# Designing a minibinder for UPF0102 protein DDZ40_03810

The target is the bacterial UPF0102 protein DDZ40_03810.

Target sequence: MVPDKRLTGQEGEDRAAIVLKKEGYRIIATNFRSPFGEIDIIAEEDGCLVFVEVKRRKGRTFGTSFEAIDARKKRHIIRSAQVYLKTNRSLGRRVRFDVVGIDGDEVRLIRHAFGEEKG

Starting minibinder, 82 residues: SKEFEAAYREVAKKVLAKFREMKPEIEKRGGKFTKDDLADLMDKSLDLYELHPDAFVKLWKKLRKLKTADAVEATLEEVANQ

This is the structural model for those sequences.
């Protein structure tokens, strides 16, 4: 029997869910699929509906922040969130986009990682 | 129902037109249809989702199983002409 050392995206998402629960989030769904892309985790914190992207970082090559979600990916996440809101009759709810970064054994939660600015 | 089938055909026709705009670039990459290509095609077709959400989702579920540009075009033509 040969152990499989390759980590999957599911393992990262499971670790992220554990951290989110400890931070007071309630997990609603994982791996939500829409025509416009996928959302790793959908959760609730204090009445806010939170769409979470789980990212794995490799060392410290990028400095100290998780700003490196490209515009294509952000657009797909935002569109997918809109699908979720419509299909779950949640239009009008306050929403937020968070990131959970996994850096080796460390898991970091970044609240308000991206989103649309209001005028 | 007749209204749904008409909407499904209309959605397929309009998505096909948008796909044909994308197809030359996909062919330059060897004709493989990726998840990102599908997401882009659907995003370009957002207005159709707003008009006919159930038909749009049905079409998306069919397209997400396909791996090549030729299969996507053939499937869209099939639905558009039913």

The structures and binding effects described here may be plausible, but all are computed predictions, not measurements.

## The contact face of helices 2 and 3

What is D40A in the binder likely to do to binding? It is predicted to diminish it greatly. D40, on binder helix 2, forms salt bridges with target R72 and R75 and a hydrogen bond to target H76. With alanine there, the complex can no longer be modelled with confidence. Alanine offers neither a charge nor a side-chain hydrogen bond, so the mutation probably removes an anchor on the target's basic helix. The starting design is retained.

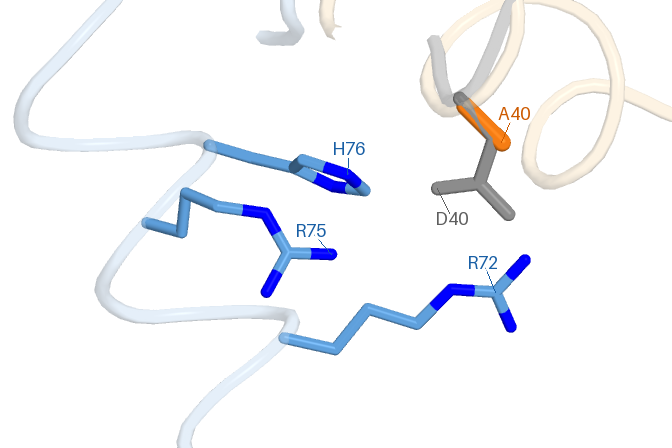
D40A laid onto the earlier design's pose, with the old side chain in gray, the new one in orange, and target R72, R75 and H76 in blue. In every panel, a dashed line is a polar contact in that particular model; the text counts only contacts that most of the models share.

What does L46W do to the interaction with the target? It tightens the modelled interaction. Binder L46, on helix 2, rests against target F36 and R79. Tryptophan keeps those partners and extends to target Q82 and V83. Its broad ring plausibly covers more of the surface between the target's loop and helix, where even an arginine offers a hydrocarbon stalk to lie against. This mutant becomes the best design so far.

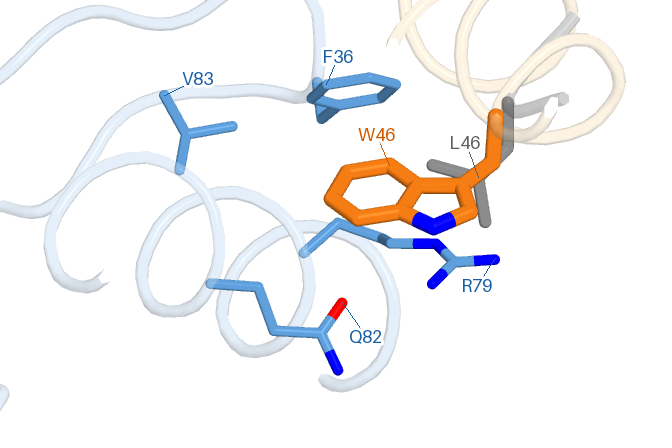
L46W with target F36, R79, Q82 and V83.

What is the likely effect of F56W? A loss in predicted binding. On binder helix 3, either ring sits against target P35 and F36, but contacts shift elsewhere. Binder Y49 leaves target F36 and V83 for K86, while binder D43 comes against target F36. The larger ring may crowd the packing around the loop and displace a useful neighbor. F56 stays.

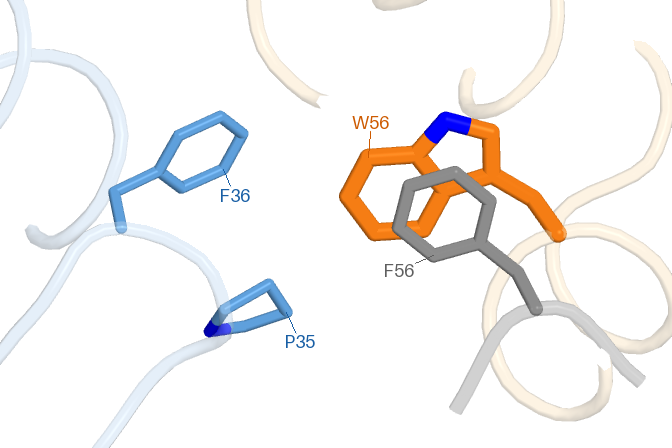
F56W with target P35 and F36.

What is Y49G likely to do to binding? It is expected to diminish it. Binder Y49, on helix 2, lies against target F36 and V83, whereas glycine makes no lasting contact. Hydrogen bonds appear from binder D43 to target H76 and R79, the latter involving backbone, and from binder W46 to target Q82.

Meanwhile, binder D36 and A39 lose their packing against target R72 and H76 respectively, and binder D40 loses its salt bridge to R72. The new bonds apparently cannot make up for these losses and the missing ring, and glycine may also destabilize the helix. Y49 is kept.

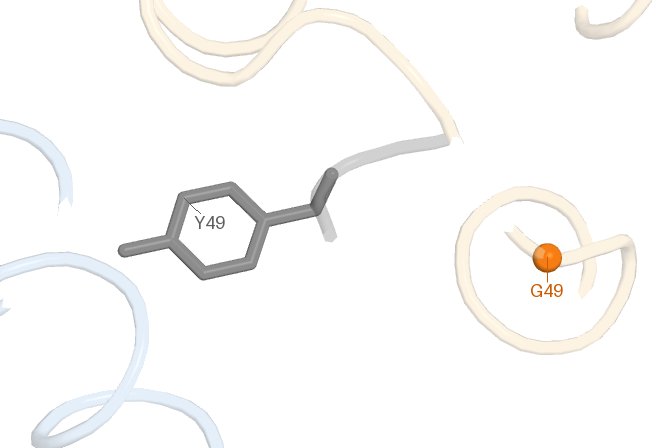
Y49G with the old binder laid onto the new pose and no target residue near enough to draw.

What does R64F do to the interaction? It loosens it severely in the prediction. Binder R64, on helix 3, touches target R33 even though both are positively charged. Removing that repulsion might seem helpful, yet the mutant has no reliable placement on the target. Arginines can stack against each other, and this site may need a flexible, polar side chain, but the contacts do not explain so large a loss. R64 remains.

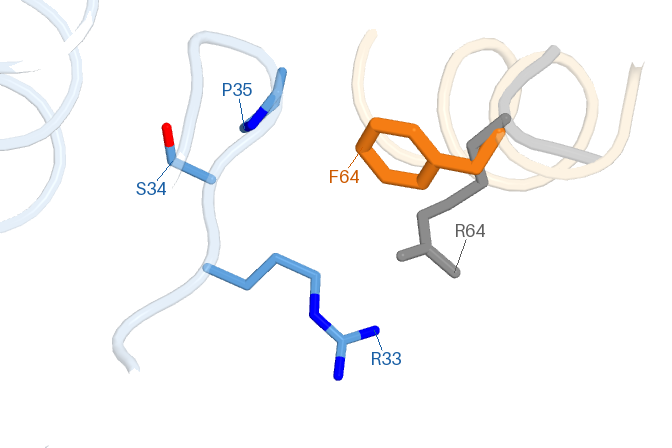
R64F laid onto the earlier design's pose, with target R33, S34 and P35.

## Along helix 2, with a position on helix 1

What is the likely effect of M22Q and A39I together? A gain in predicted binding. Binder position 22, on helix 1, has no stable contact with the target as either residue. On helix 2, A39 touches target F36 and H76, and isoleucine reaches G37 as well. Its branched, nonpolar side chain may fill the space between the target's loop and helix more fully.

Elsewhere, binder K35 gains a salt bridge to target E38, and binder D43 a backbone hydrogen bond to target R79. Binder D36 loses its packing against target R72, and binder D40 its hydrogen bond to target H76. This mutant alone cannot divide the credit between the mutations, and both enter the best design so far.

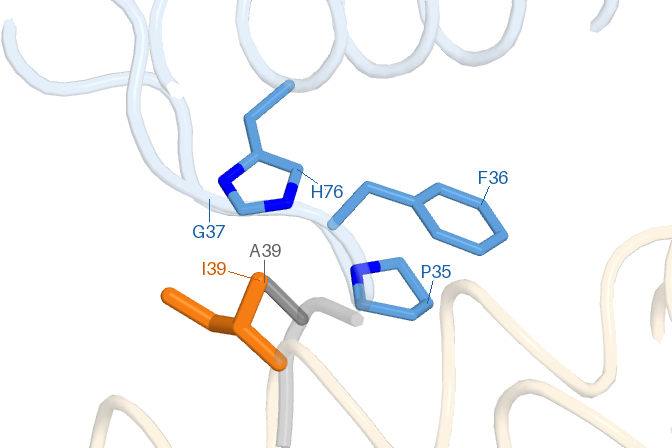
A39I with target P35, F36, G37 and H76.

What is W46A likely to do to binding? Next to nothing, by prediction. Binder W46 now lies against target F36, R79 and Q82, and alanine keeps only the contact with F36. That is surprising after the gain from L46W, and the contacts do not account for it. Perhaps the ring matters less once M22Q and A39I are present, since a side chain's value can depend on the rest of the design. W46 is carried forward.

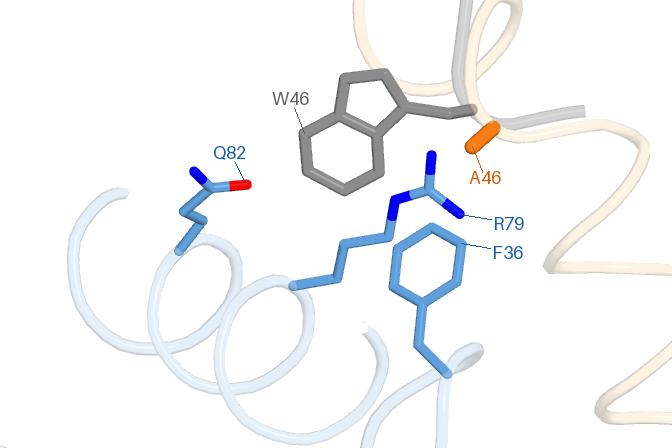
W46A with target F36, R79 and Q82.

What does D37K do to the interaction with the target? It is predicted to tighten it. Neither aspartate nor lysine at this position on binder helix 2 keeps in touch with the target, so direct contacts offer no explanation. Reversing the charge might improve the binder's own electrostatics near its acidic D36 and D40, although that is conjecture. The best design so far now includes K37.

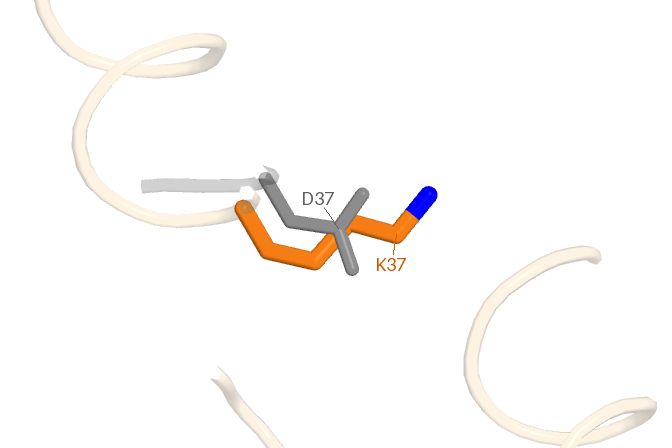
D37K, with no target residue close enough to show.

What is the likely effect of I39A? A loss in computed binding. Binder I39 fits against target F36, G37 and H76, while alanine only grazes target P35, F36 and H76. Because binder Q22 is still present, this reversal isolates position 39. It supports the idea that nonpolar bulk is useful here, while leaving the contribution of M22Q unknown. I39 stays.

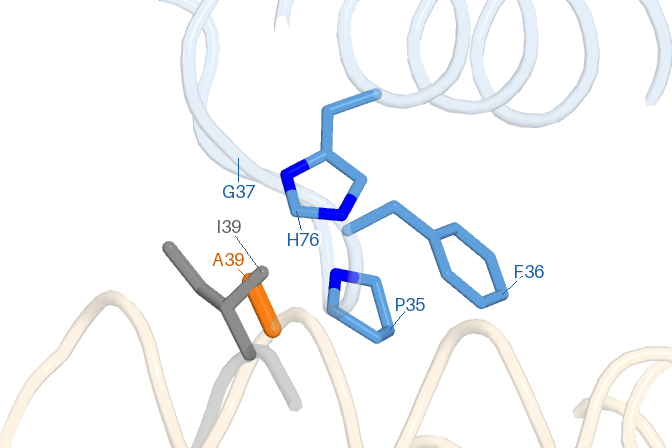
I39A with target P35, F36, G37 and H76.

## Helix 3 and other binder surfaces

What are D54N and E78S together likely to do to binding? The predicted binding hardly moves. Binder D54 is on helix 3 and E78 on helix 4, and neither position engages the target consistently before or after. Both mutations trade an acid for a neutral polar group, which seems to be tolerated away from the contact face. Neither is adopted.

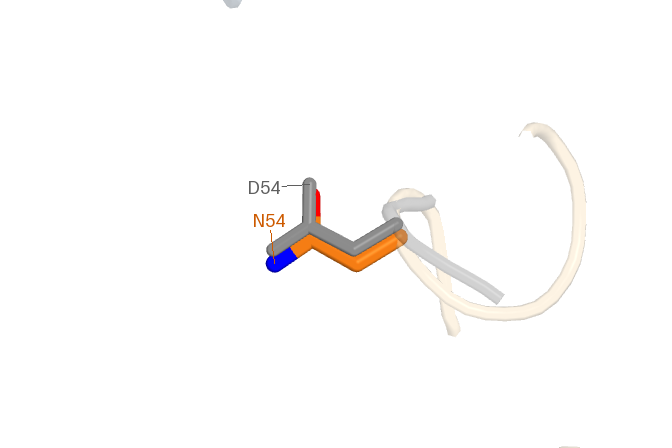
D54N, with no target residue within drawing distance.

What does V57I do to the interaction? Nothing notable, as the modelled interaction holds. Binder V57, on helix 3, just brushes target P35, and the slightly longer isoleucine settles against it. The added contact may be too small to matter on a proline already covered by binder M42, F56 and W60. The best design so far keeps valine.

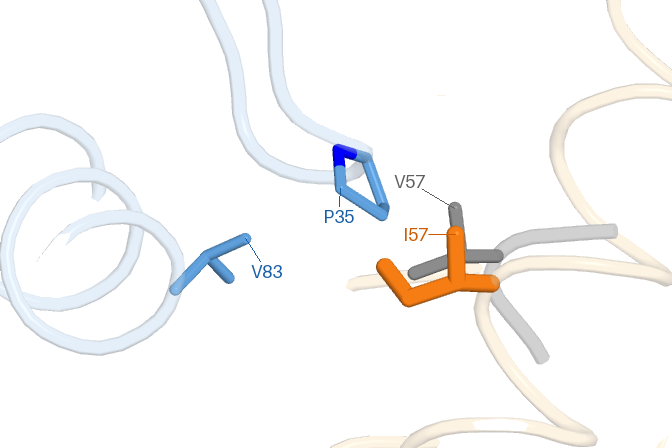
V57I with target P35 and V83.

What is the likely effect of K58E? No real change in predicted binding. Position 58, on binder helix 3, makes no sustained contact with the target as lysine or as glutamate. Extra negative charge might be expected to suit an arginine-rich site, but here it has no partner and seems to add nothing. K58 is retained.

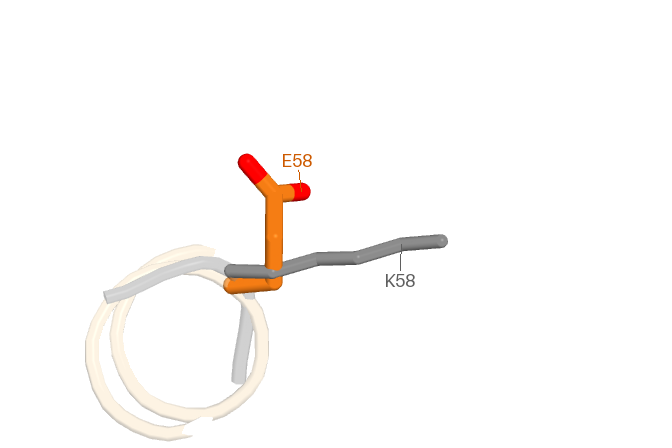
K58E, with no target residue near enough to appear.

What is D36N likely to do to binding? It is expected to leave it about the same. Binder D36, on helix 2, has only a glancing contact with target R72, and asparagine has no persistent one. The contrast with D40A suggests that an acid near this arginine matters chiefly when it is placed to form a salt bridge. D36 stays.

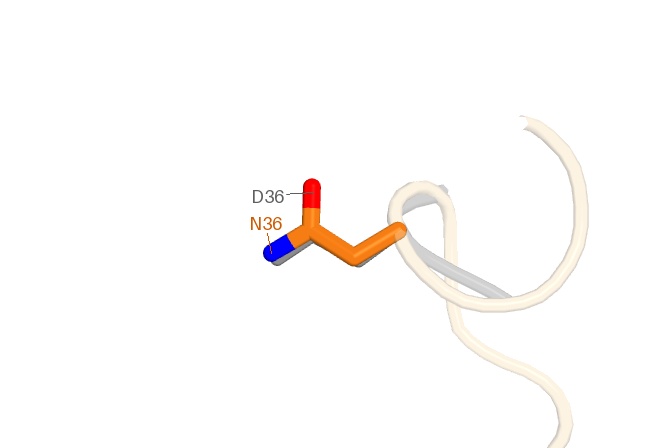
D36N, with no target residue close enough to draw.

What does K14E do to the interaction with the target? The predicted interaction is essentially unchanged. Binder position 14 lies on helix 1, and neither side chain holds a contact with the target. As at position 58, the charge is probably too far from a partner to matter. The mutation is not carried forward.

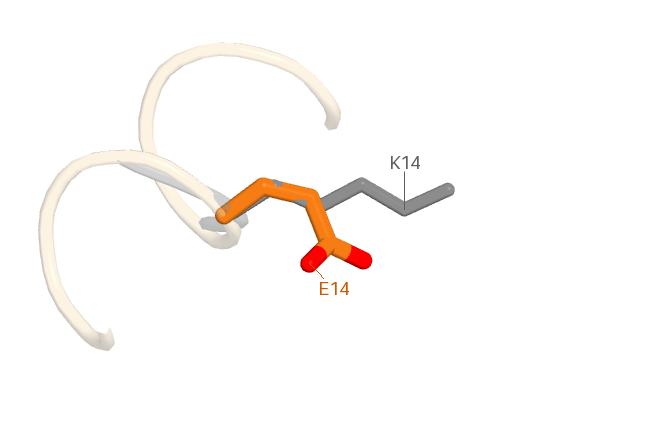
K14E, with no target residue in drawing range.

## Opposite the target's loop and helix

What is the likely effect of D43N together with P53F? A large loss in predicted binding. Binder D43, on helix 2, forms salt bridges with target R75 and R79 and a backbone hydrogen bond to R79. Binder P53, on helix 3, rests against target K86. The mutant yields no dependable model of the complex.

Asparagine keeps roughly the shape of aspartate but lacks its charge, while phenylalanine adds bulk and removes proline's backbone constraint. Either mutation, or both, could be responsible, and neither is kept.

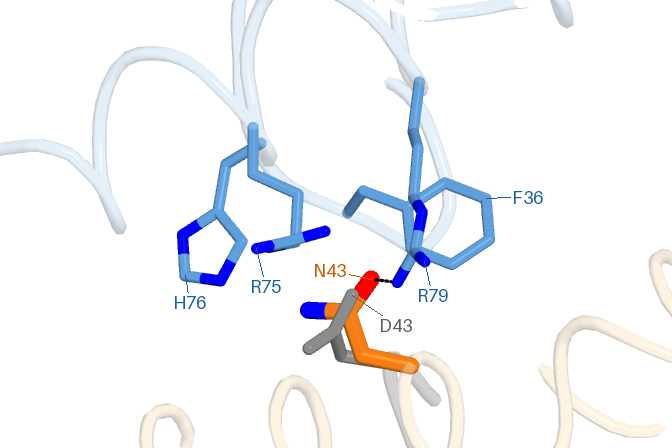
D43N with target F36, R75, H76 and R79.

What are K35Y and F56E together likely to do to binding? They are predicted to diminish it sharply. Binder K35, on helix 2, pairs with target E38, and binder F56 covers target P35 and F36. After the mutations, the binder's position on the target is uncertain. Tyrosine cannot form the salt bridge, and glutamate would put a charge against nonpolar rings, where shedding its water is costly. Their effects cannot be separated here, and the best design so far stands.

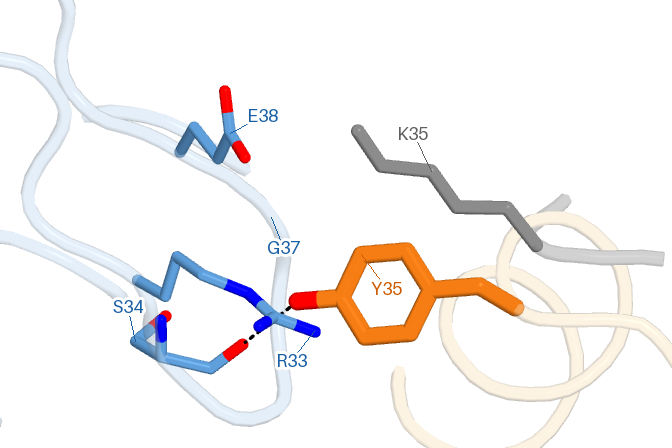
K35Y with target R33, S34, G37 and E38.

What does K35F alone do to the interaction? Little, since the computed interaction holds. The salt bridge to target E38 disappears and phenylalanine finds no lasting partner, so that bridge appears dispensable. This points toward F56E as the main problem in the previous mutant, though phenylalanine is not tyrosine and F56E is not tested alone. Binder K35 remains.

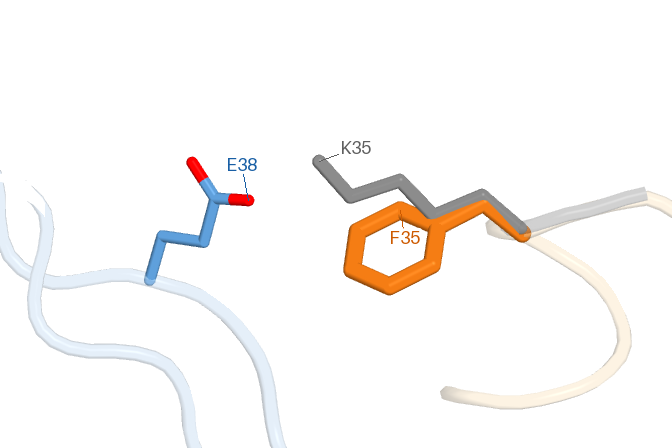
K35F with target E38.

What is the likely effect of M42E with D43Q? A severe loss in predicted binding. On helix 2, binder M42 lies against target P35 and F36, while its neighbor D43 pairs with target R75 and R79. No trustworthy bound arrangement emerges for the mutant. Glutamate would bring charge to a nonpolar patch, and glutamine would remove charge from beside the arginines. Both are plausible causes, and the pair is set aside.

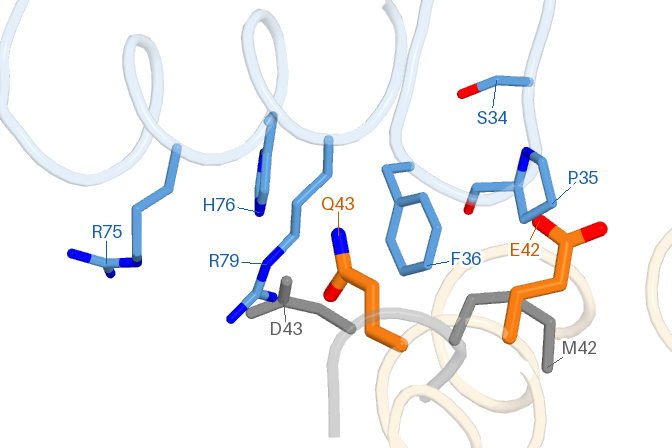
D43Q and M42E with target S34, P35, F36, R75, H76 and R79.

## The whole interface

The best design overall carries M22Q, D37K, A39I and L46W. Its predicted binding is far better than that of the starting design, and its interface is modelled with confidence.

Final sequence: SKEFEAAYREVAKKVLAKFREQKPEIEKRGGKFTKDKLIDLMDKSWDLYELHPDAFVKLWKKLRKLKTADAVEATLEEVANQ

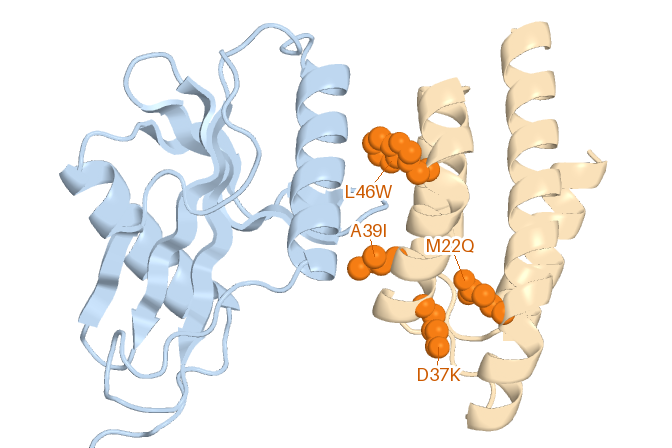
The final complex, with the target in pale blue, the binder in pale orange, and side chains that differ from the start as orange spheres.

The predictions favor a binder that surrounds the target's P35 and F36 loop with nonpolar and aromatic side chains. Binder I39, Y49 and F56 have the most direct support, while M42 and W60 also cover the loop but are not tested alone. Tryptophan at binder position 46 improves on leucine, although alanine does about as well in a later design.

Opposite target R72, R75 and R79, the predictions favor well-placed acids: clearly binder D40, and probably D43, which is only changed alongside other positions. They also prefer lysine to aspartate at binder position 37 and arginine to phenylalanine at 64, for reasons the contacts leave open. The salt bridge from binder K35 to target E38 appears optional.

The binder changes to avoid, on these predictions, are removing the acids that bridge to the target's arginines, cutting position 39 or 49 down to a tiny residue, enlarging F56 to tryptophan, replacing R64 with phenylalanine and, probably, placing a negative charge against the target's nonpolar loop.